Designing a nanobody against a DUF1937 domain-containing protein

The target is a DUF1937 domain-containing protein: MRKIFLACPYSHADAEVVEQRFRACNEVAATIVRAGHVVFSQVSMSHPINLCLAELDRAAIGRLWAPVDAFYMDHLEELIVLDLPGWRDSAGIRREMEFFEAGGQRVSLWSEVEHEFR

The starting nanobody, numbered sequentially along its chain, is: QVQLVESGGGLVQPGGSLRLSCVASGFSVRFSVMNWFRQAPGKEREFVAGVFGSSGKTYYADSVKGRFTVSRDDAKNTVYLQMNSLKPEDTGVYYCKREGRKPGNELWGQGTQVTVSS

Computed backbone of the complex, before any changes:
């Protein structure tokens, strides 16, 4: 049983892209859960909650999620990055990769490991 | 099994060159912080050079800047240390290390001997 932090690019100027990213990470998270693993899907959790925080700007939302993300990164054992177009531009993903890399923990791109979950 | 295996050491005259290899098994060097250390007889291990995980940023000890180059081949899962303009003070056992801040995740190779003498 693997204990996985699932990271996905999220922020985009086009709200339809944000929704597409949210749906994509939900499908990946479902695949991981169906395979019998523990997963924390950050965007799956945060996006619906952020819709309830619409009065806050991006920086304030980021500050609210920082301790939540830190908790899960500290307790989960590996990182999988959903490598959708634009994923390399995400400051959040960069921070998460650096955390798991410095920990000597496995980091993977979903496109390279998805066969392990089918 | 996670493992690091160094090779490429040997006896070389001052001013000569050597290329060290560190082959990794059981994890990806592409998403790891990989460092070279060396240890001269009777001294502590000292940092030589490293390559940072997904960013690929390199960094060097002052004593080797301009003479040594660290690189990696992700397809072969191998880290290299090109050592040029070698000096007698470069003599020692060279170790490859994967950094691992989490307990038990630090990983060392067995080392390869480099001897620079006339």
């Amino acid at each position: 049983m693997r204990k996985i932090f699932l990271a996905c690019p999220y922020s985009h100027a086009d709200a339809e892209v944000v929704e597409q990213r949210f749906r994509a990470c939900n499908e990946v998270a479902a695949t991981i859960v169906r395979a019998g693993h523990v997963v924390f899907s950050q965007v799956s959790m945060s996006h619906p909650i952020n819709l309830c925080l619409a009065e806050l700007d991006r920086a304030a939302i980021g500050r609210l999620w920082a301790p939540v993300d830190a908790f899960y990164m500290d307790h989960l054992e590996e990182l999988i990055v959903l490598d959708l177009p634009g994923w390399r531009d995400s400051a959040g993903i960069r921070r998460e990769m650096e955390f798991f890399e410095a920990g000597g923990q496995r980091v993977s791109l979903w496109s390279e490991v998805e066969h392990e979950f089918r | 099994q996670v493992q690091l295996v160094e090779s490429g050491g040997g006896l070389v005259q001052p001013g000569g060159s050597l290329r060290l290899s560190c082959v990794a098994s059981g994890f990806s060097v592409r998403f790891s912080v990989m460092n070279w250390f060396r240890q001269a007889p009777g001294k502590e291990r000292e940092f030589v050079a490293g390559v940072f995980g997904s960013s690929g940023k390199t960094y060097y000890a002052d004593s080797v800047k301009g003479r040594f180059t660290v690189s990696r081949d992700d397809a072969k899962n191998t880290v290299y240390l090109q050592m040029n303009s070698l000096k007698p003070e470069d003599t020692g056992v060279y170790y490859c290390k994967r950094e691992g801040r989490k307990p038990g995740n630090e990983l060392w190779g067995q080392g390869t001997q480099v001897t620079v003498s006339s």

All structures and binding effects here are computed predictions that only experiments could confirm.

1. The binder changes S to A at position 54, E to A at 99 and G to S at 100. S54 touches target M97 and hydrogen-bonds to target E101; the others graze the region around target A102. Predicted affinity falls sharply. No reliable complex emerges, and losing the S54 hydroxyl is one possible cause.

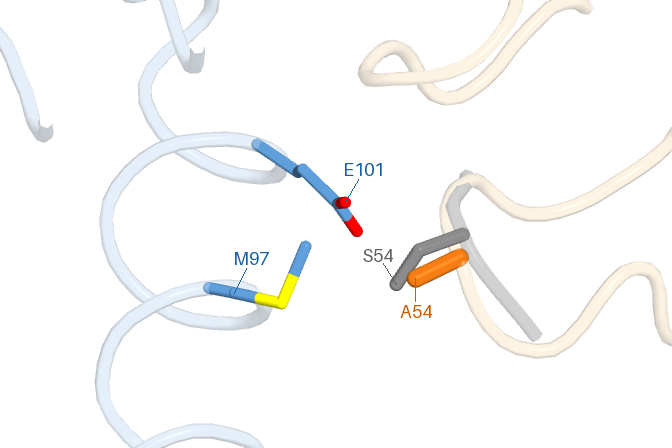
S to A at 54 on the parent's pose, with the old side chain gray, the new orange, and target M97 and E101 blue. In every panel, a dashed line is a polar contact in that particular model; the text counts only contacts that most of the models share.

2. F to L at position 31 replaces a CDR1 ring resting against target M97, V107 and L109. The variant scores far below the parent and cannot be placed reliably. Leucine is also hydrophobic, so this patch probably needs the ring's size or flat shape.

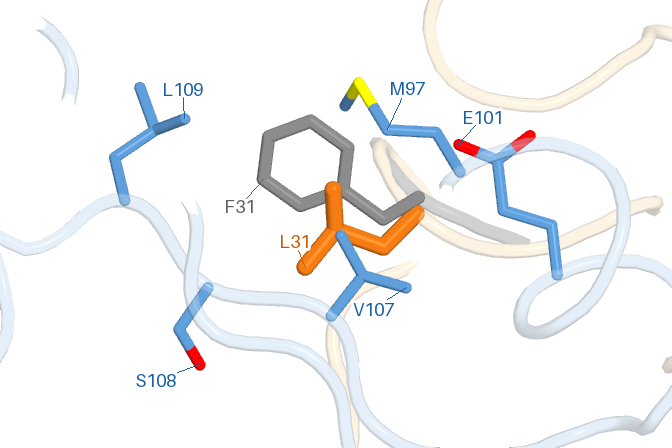
F to L at 31, overlaid on the parent near target M97, V107 and L109.

3. This round combines R to K at position 30, F to V at 31 and G to D at 100. R30 forms a salt bridge with target E112, F31 covers the hydrophobic patch, and G100 skims target A102 to G104. Predicted binding is greatly reduced, with no dependable structure. Losing the ring may be explanation enough.

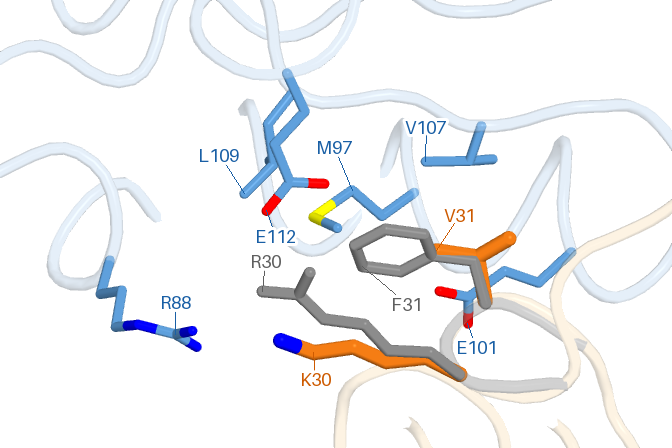
R to K at 30 and F to V at 31, overlaid near target M97, V107 and E112.

4. R to T at position 98 alters a CDR3 residue that only brushes target G104. The replacement is expected to hurt badly. The binding geometry becomes uncertain, and so slight a contact does not explain the loss.

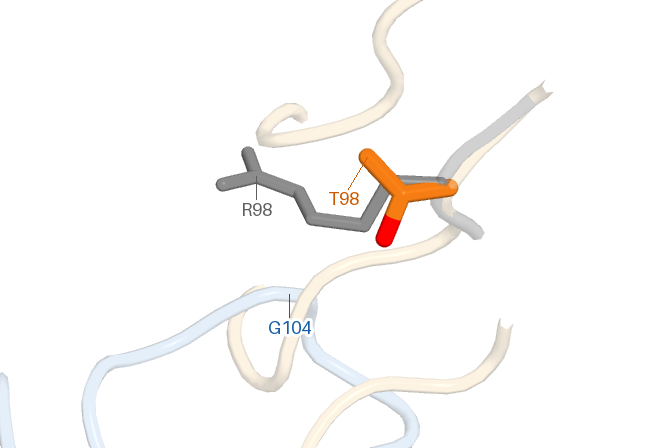
R to T at 98, overlaid near target G104.

5. The replacements are F to R at position 52, K to R at 57 and N to R at 105. Only N105 has steady contacts, hydrogen-bonding to the backbone of target G103 and touching target G104. Predicted affinity falls steeply. Without a trustworthy complex, no single arginine can be blamed.

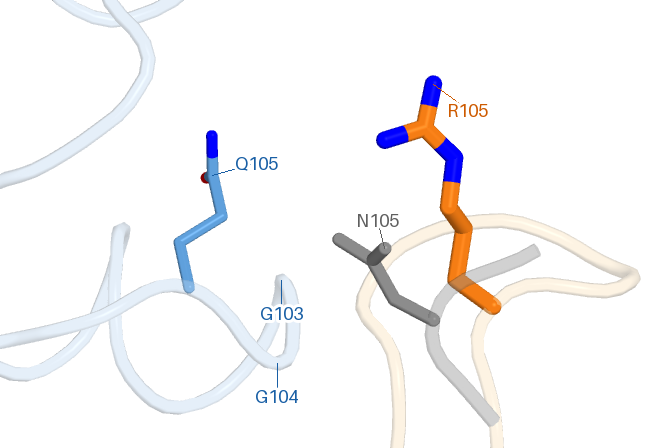
N to R at 105, overlaid near target G103, G104 and Q105.

6. S to P at position 54 replaces the CDR2 serine that hydrogen-bonds to target E101. This is predicted to weaken binding greatly, and no clear pose results. Proline lacks both a hydroxyl and a backbone NH, so it probably cannot satisfy the glutamate.

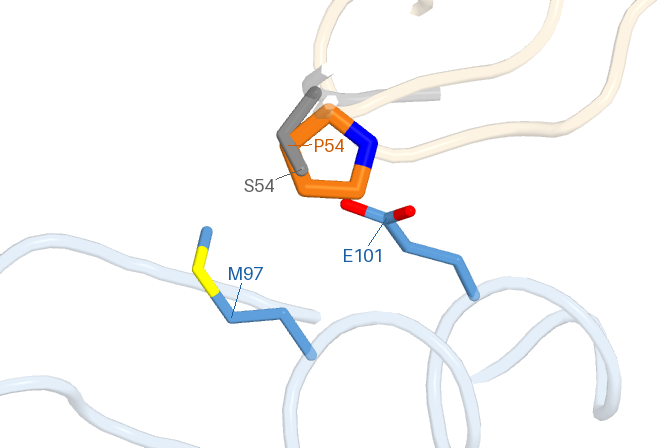
S to P at 54, overlaid near target M97 and E101.

7. Next come V to A at position 33, K to S at 57 and E to A at 99. V33 leans on target E101, K57 has no steady partner, and E99 grazes target E101, A102 and G104. The variant scores above the parent and takes its place. A33 keeps its contact, S57 hydrogen-bonds to target R94, and A99 meets target A102 while pairing backbones with target G104. Binder G53 gains a bond to target E101, and binder S55 engages target R94 and E98, although binder R101 and K102 give up contacts with target A102 and Q105, respectively. Smaller side chains and less negative charge near target E101 may allow closer seating, but the credit cannot be divided.

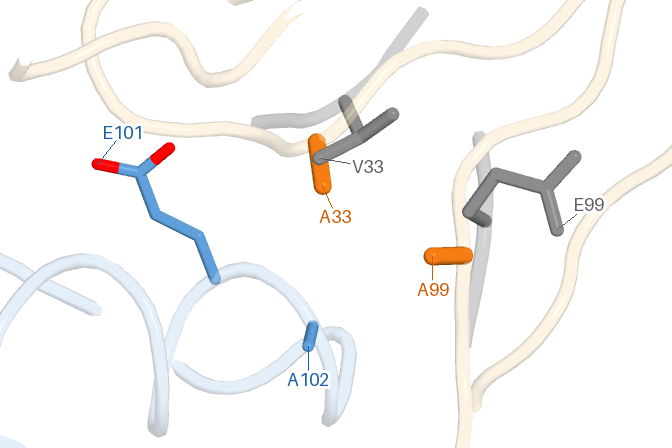
V to A at 33 and E to A at 99, beside target E101 and A102.

8. S to A at position 54, now alone, removes a hydroxyl bonded to target E101. Predicted binding is reduced. A54 still touches target M97 and keeps its backbone bond to E101, but the side-chain bond disappears, as does the link from binder S57 to target R94. The hydroxyl probably helps position the whole loop.

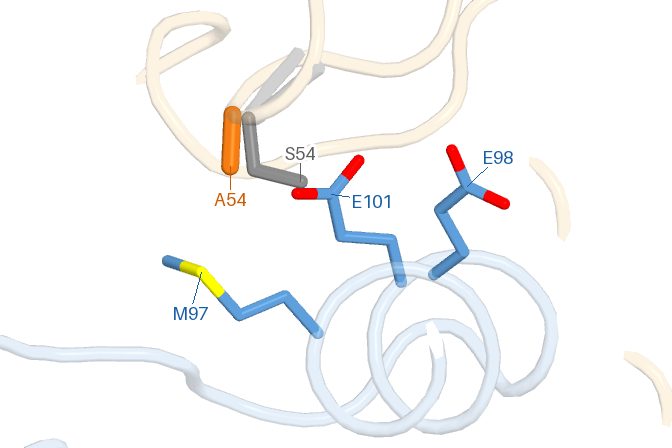
S to A at 54, beside target M97, E98 and E101.

9. S to G at position 57 removes the side chain that hydrogen-bonds to target R94. Predicted affinity falls. Glycine makes no steady contact, so the missing bond, perhaps with added loop flexibility, is the likely cause.

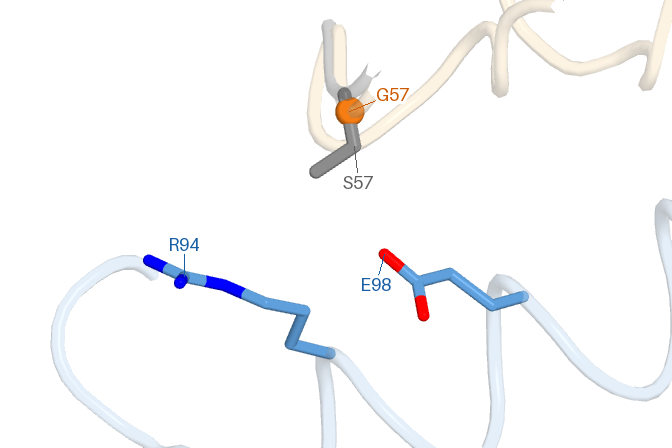
S to G at 57, beside target R94 and E98.

10. The binder takes V to F at position 29, S to A at 32 and G to N at 104. S32 brushes target E101, while the others lack steady contacts. Predicted binding is improved, and this becomes the parent. The new residues add no direct contacts, but binder F52 now lies against target E101, and binder R30 is no longer close to the like-charged target R88. The benefit may come indirectly, through loop shape.

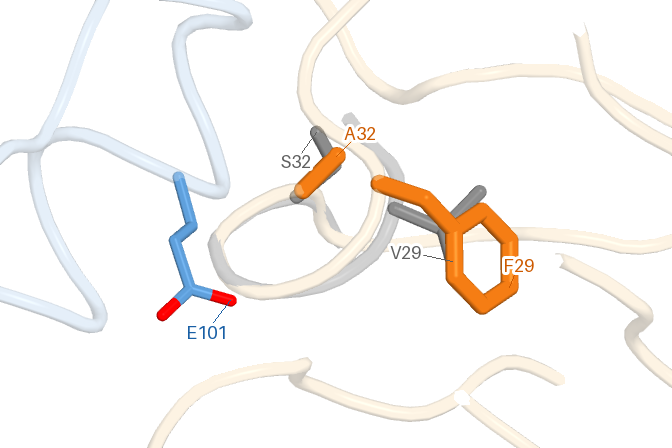
V to F at 29 and S to A at 32, with target E101.

11. This round tries A to V at positions 33 and 99, with N to R at 105. The alanines contact target E101 and A102, respectively, and N105 bonds to the backbone of target G103. The result scores far below the parent. V33 still meets target E101, which binder F31 now touches, but V99 and R105 only skim the surface. Backbone bonds to target A102, G103 and G104 vanish, and binder F52 leaves target E101. Added bulk plausibly lifts CDR3 away.

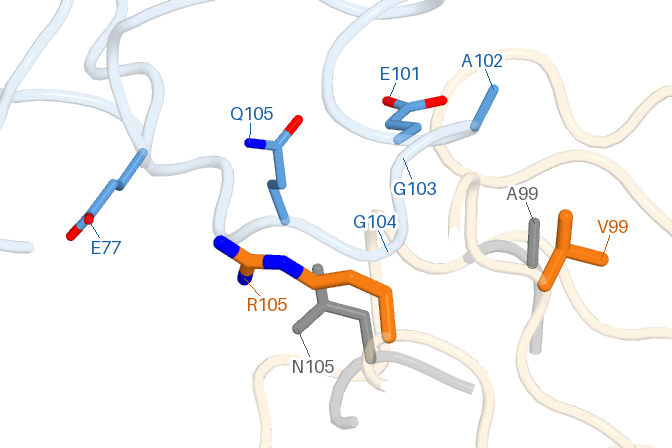
A to V at 99 and N to R at 105, beside target E77 and E101 to Q105.

12. The replacements are F to L at position 31, A to P at 32 and R to N at 101. F31 covers the hydrophobic patch and A32 grazes target E101. R101 lies along target F99 and G103, hydrogen-bonding to the F99 backbone and to target Q105. Together they are expected to hurt severely, and no convincing complex forms. Leucine was already damaging alone, so the other effects remain unknown.

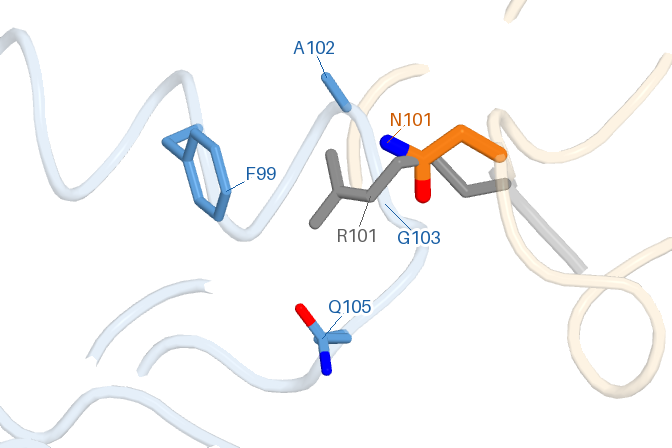
R to N at 101, beside target F99, G103 and Q105.

13. Here the binder changes A to S at position 32, A to V at 33 and N to Y at 105. Both alanines sit by target E101, and N105 bonds to target G103. Predicted affinity falls a long way. S32 has no steady contact, V33 still touches target E101, and Y105 rests on target G104 without the hydrogen bond. Binder F52 loses target E101, and binder A99 loses target A102 and G104. As in round 11, larger residues may prevent close seating.

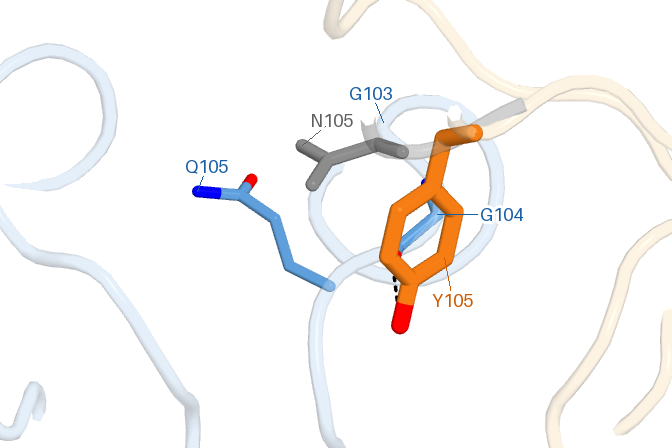
N to Y at 105, beside target G103, G104 and Q105.

14. F to R at position 52 replaces a ring now lying across target E98 and E101. Predicted binding is drastically reduced, leaving the pose unresolved. Although arginine complements their charge, the site seems to prefer a ring against the glutamates' carbon stems.

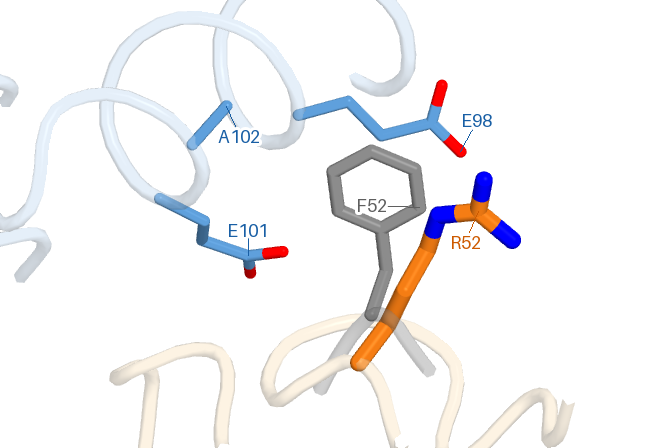
F to R at 52, beside target E98, E101 and A102.

15. This round combines F to D at position 31, S to D at 57 and N to Y at 105. The old residues engage the target's hydrophobic patch, R94 and G103, respectively. The variant scores far below the parent, with no reliable placement. Putting a charge on the hydrophobic patch is probably costly, though that effect is not isolated.

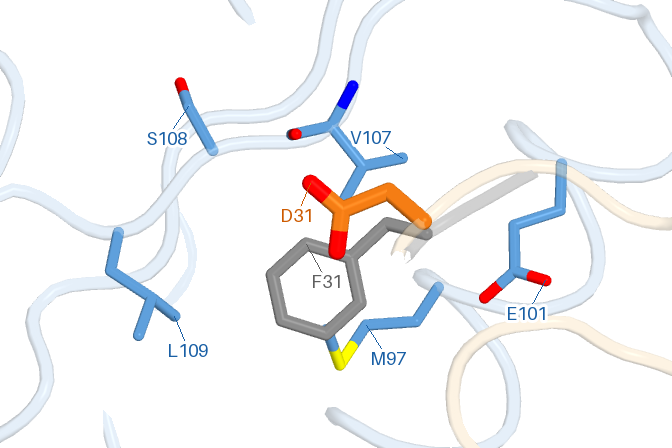
F to D at 31, overlaid near target M97, V107 and L109.

16. G to S at position 100 alters a residue that now pairs backbones with target A102. The replacement is predicted to strengthen binding and is carried forward. S100 keeps that bond, and binder N105 gains one to the backbone of target G104. Serine, being less flexible than glycine, may steady CDR3. Its presence in round 1 shows how a poor combination can contain a replacement that is useful elsewhere.

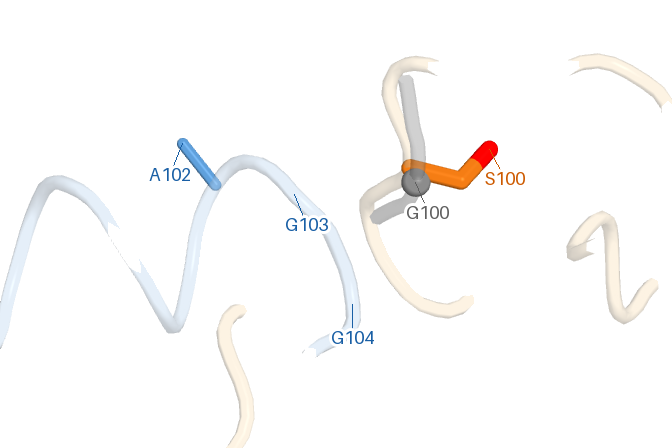
G to S at 100, beside target A102, G103 and G104.

17. The binder changes F to I at position 31, S to T at 54 and S to D at 55. F31 covers the hydrophobic patch, S54 bonds to target E101, and S55 touches target R94 while bonding to target E98. Predicted affinity falls heavily, and the arrangement is uncertain. Ring loss, crowding by threonine and repulsion between aspartate and E98 could each contribute.

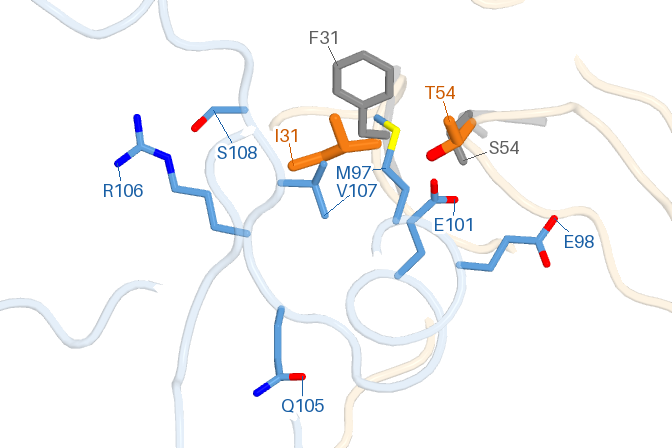
F to I at 31 and S to T at 54, overlaid near target M97, E101 and V107.

The best design comes from round 16 and scores far above the start: QVQLVESGGGLVQPGGSLRLSCVASGFSFRFAAMNWFRQAPGKEREFVAGVFGSSGSTYYADSVKGRFTVSRDDAKNTVYLQMNSLKPEDTGVYYCKRASRKPNNELWGQGTQVTVSS

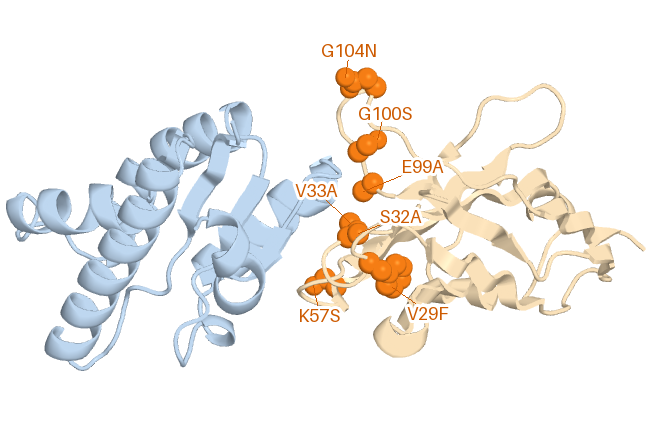
The final complex, with the target pale blue, the binder pale orange and side chains that differ from the start as orange spheres.

The predictions favor a binder with aromatic rings at positions 31 and 52, the first on target M97, V107 and L109 and the second across target E98 and E101. They favor small hydroxyl side chains in CDR2, where S54, S55 and S57 hydrogen-bond to target E101, E98 and R94, respectively. Binder R30 supplies a salt bridge to target E112, though it again sits near target R88 in the final model.

Along target F99 to Q105, the preferred fit is close and rich in backbone hydrogen bonds, using small binder residues at 33, 99 and 100, a long arginine at 101 and asparagine at 105. The predictions argue against removing either ring, stripping the hydroxyl from 54 or 57, or replacing binder R98 despite its slight contact. Added bulk at 33, 99 and 105 also looks unfavorable, although that evidence comes only from combined replacements.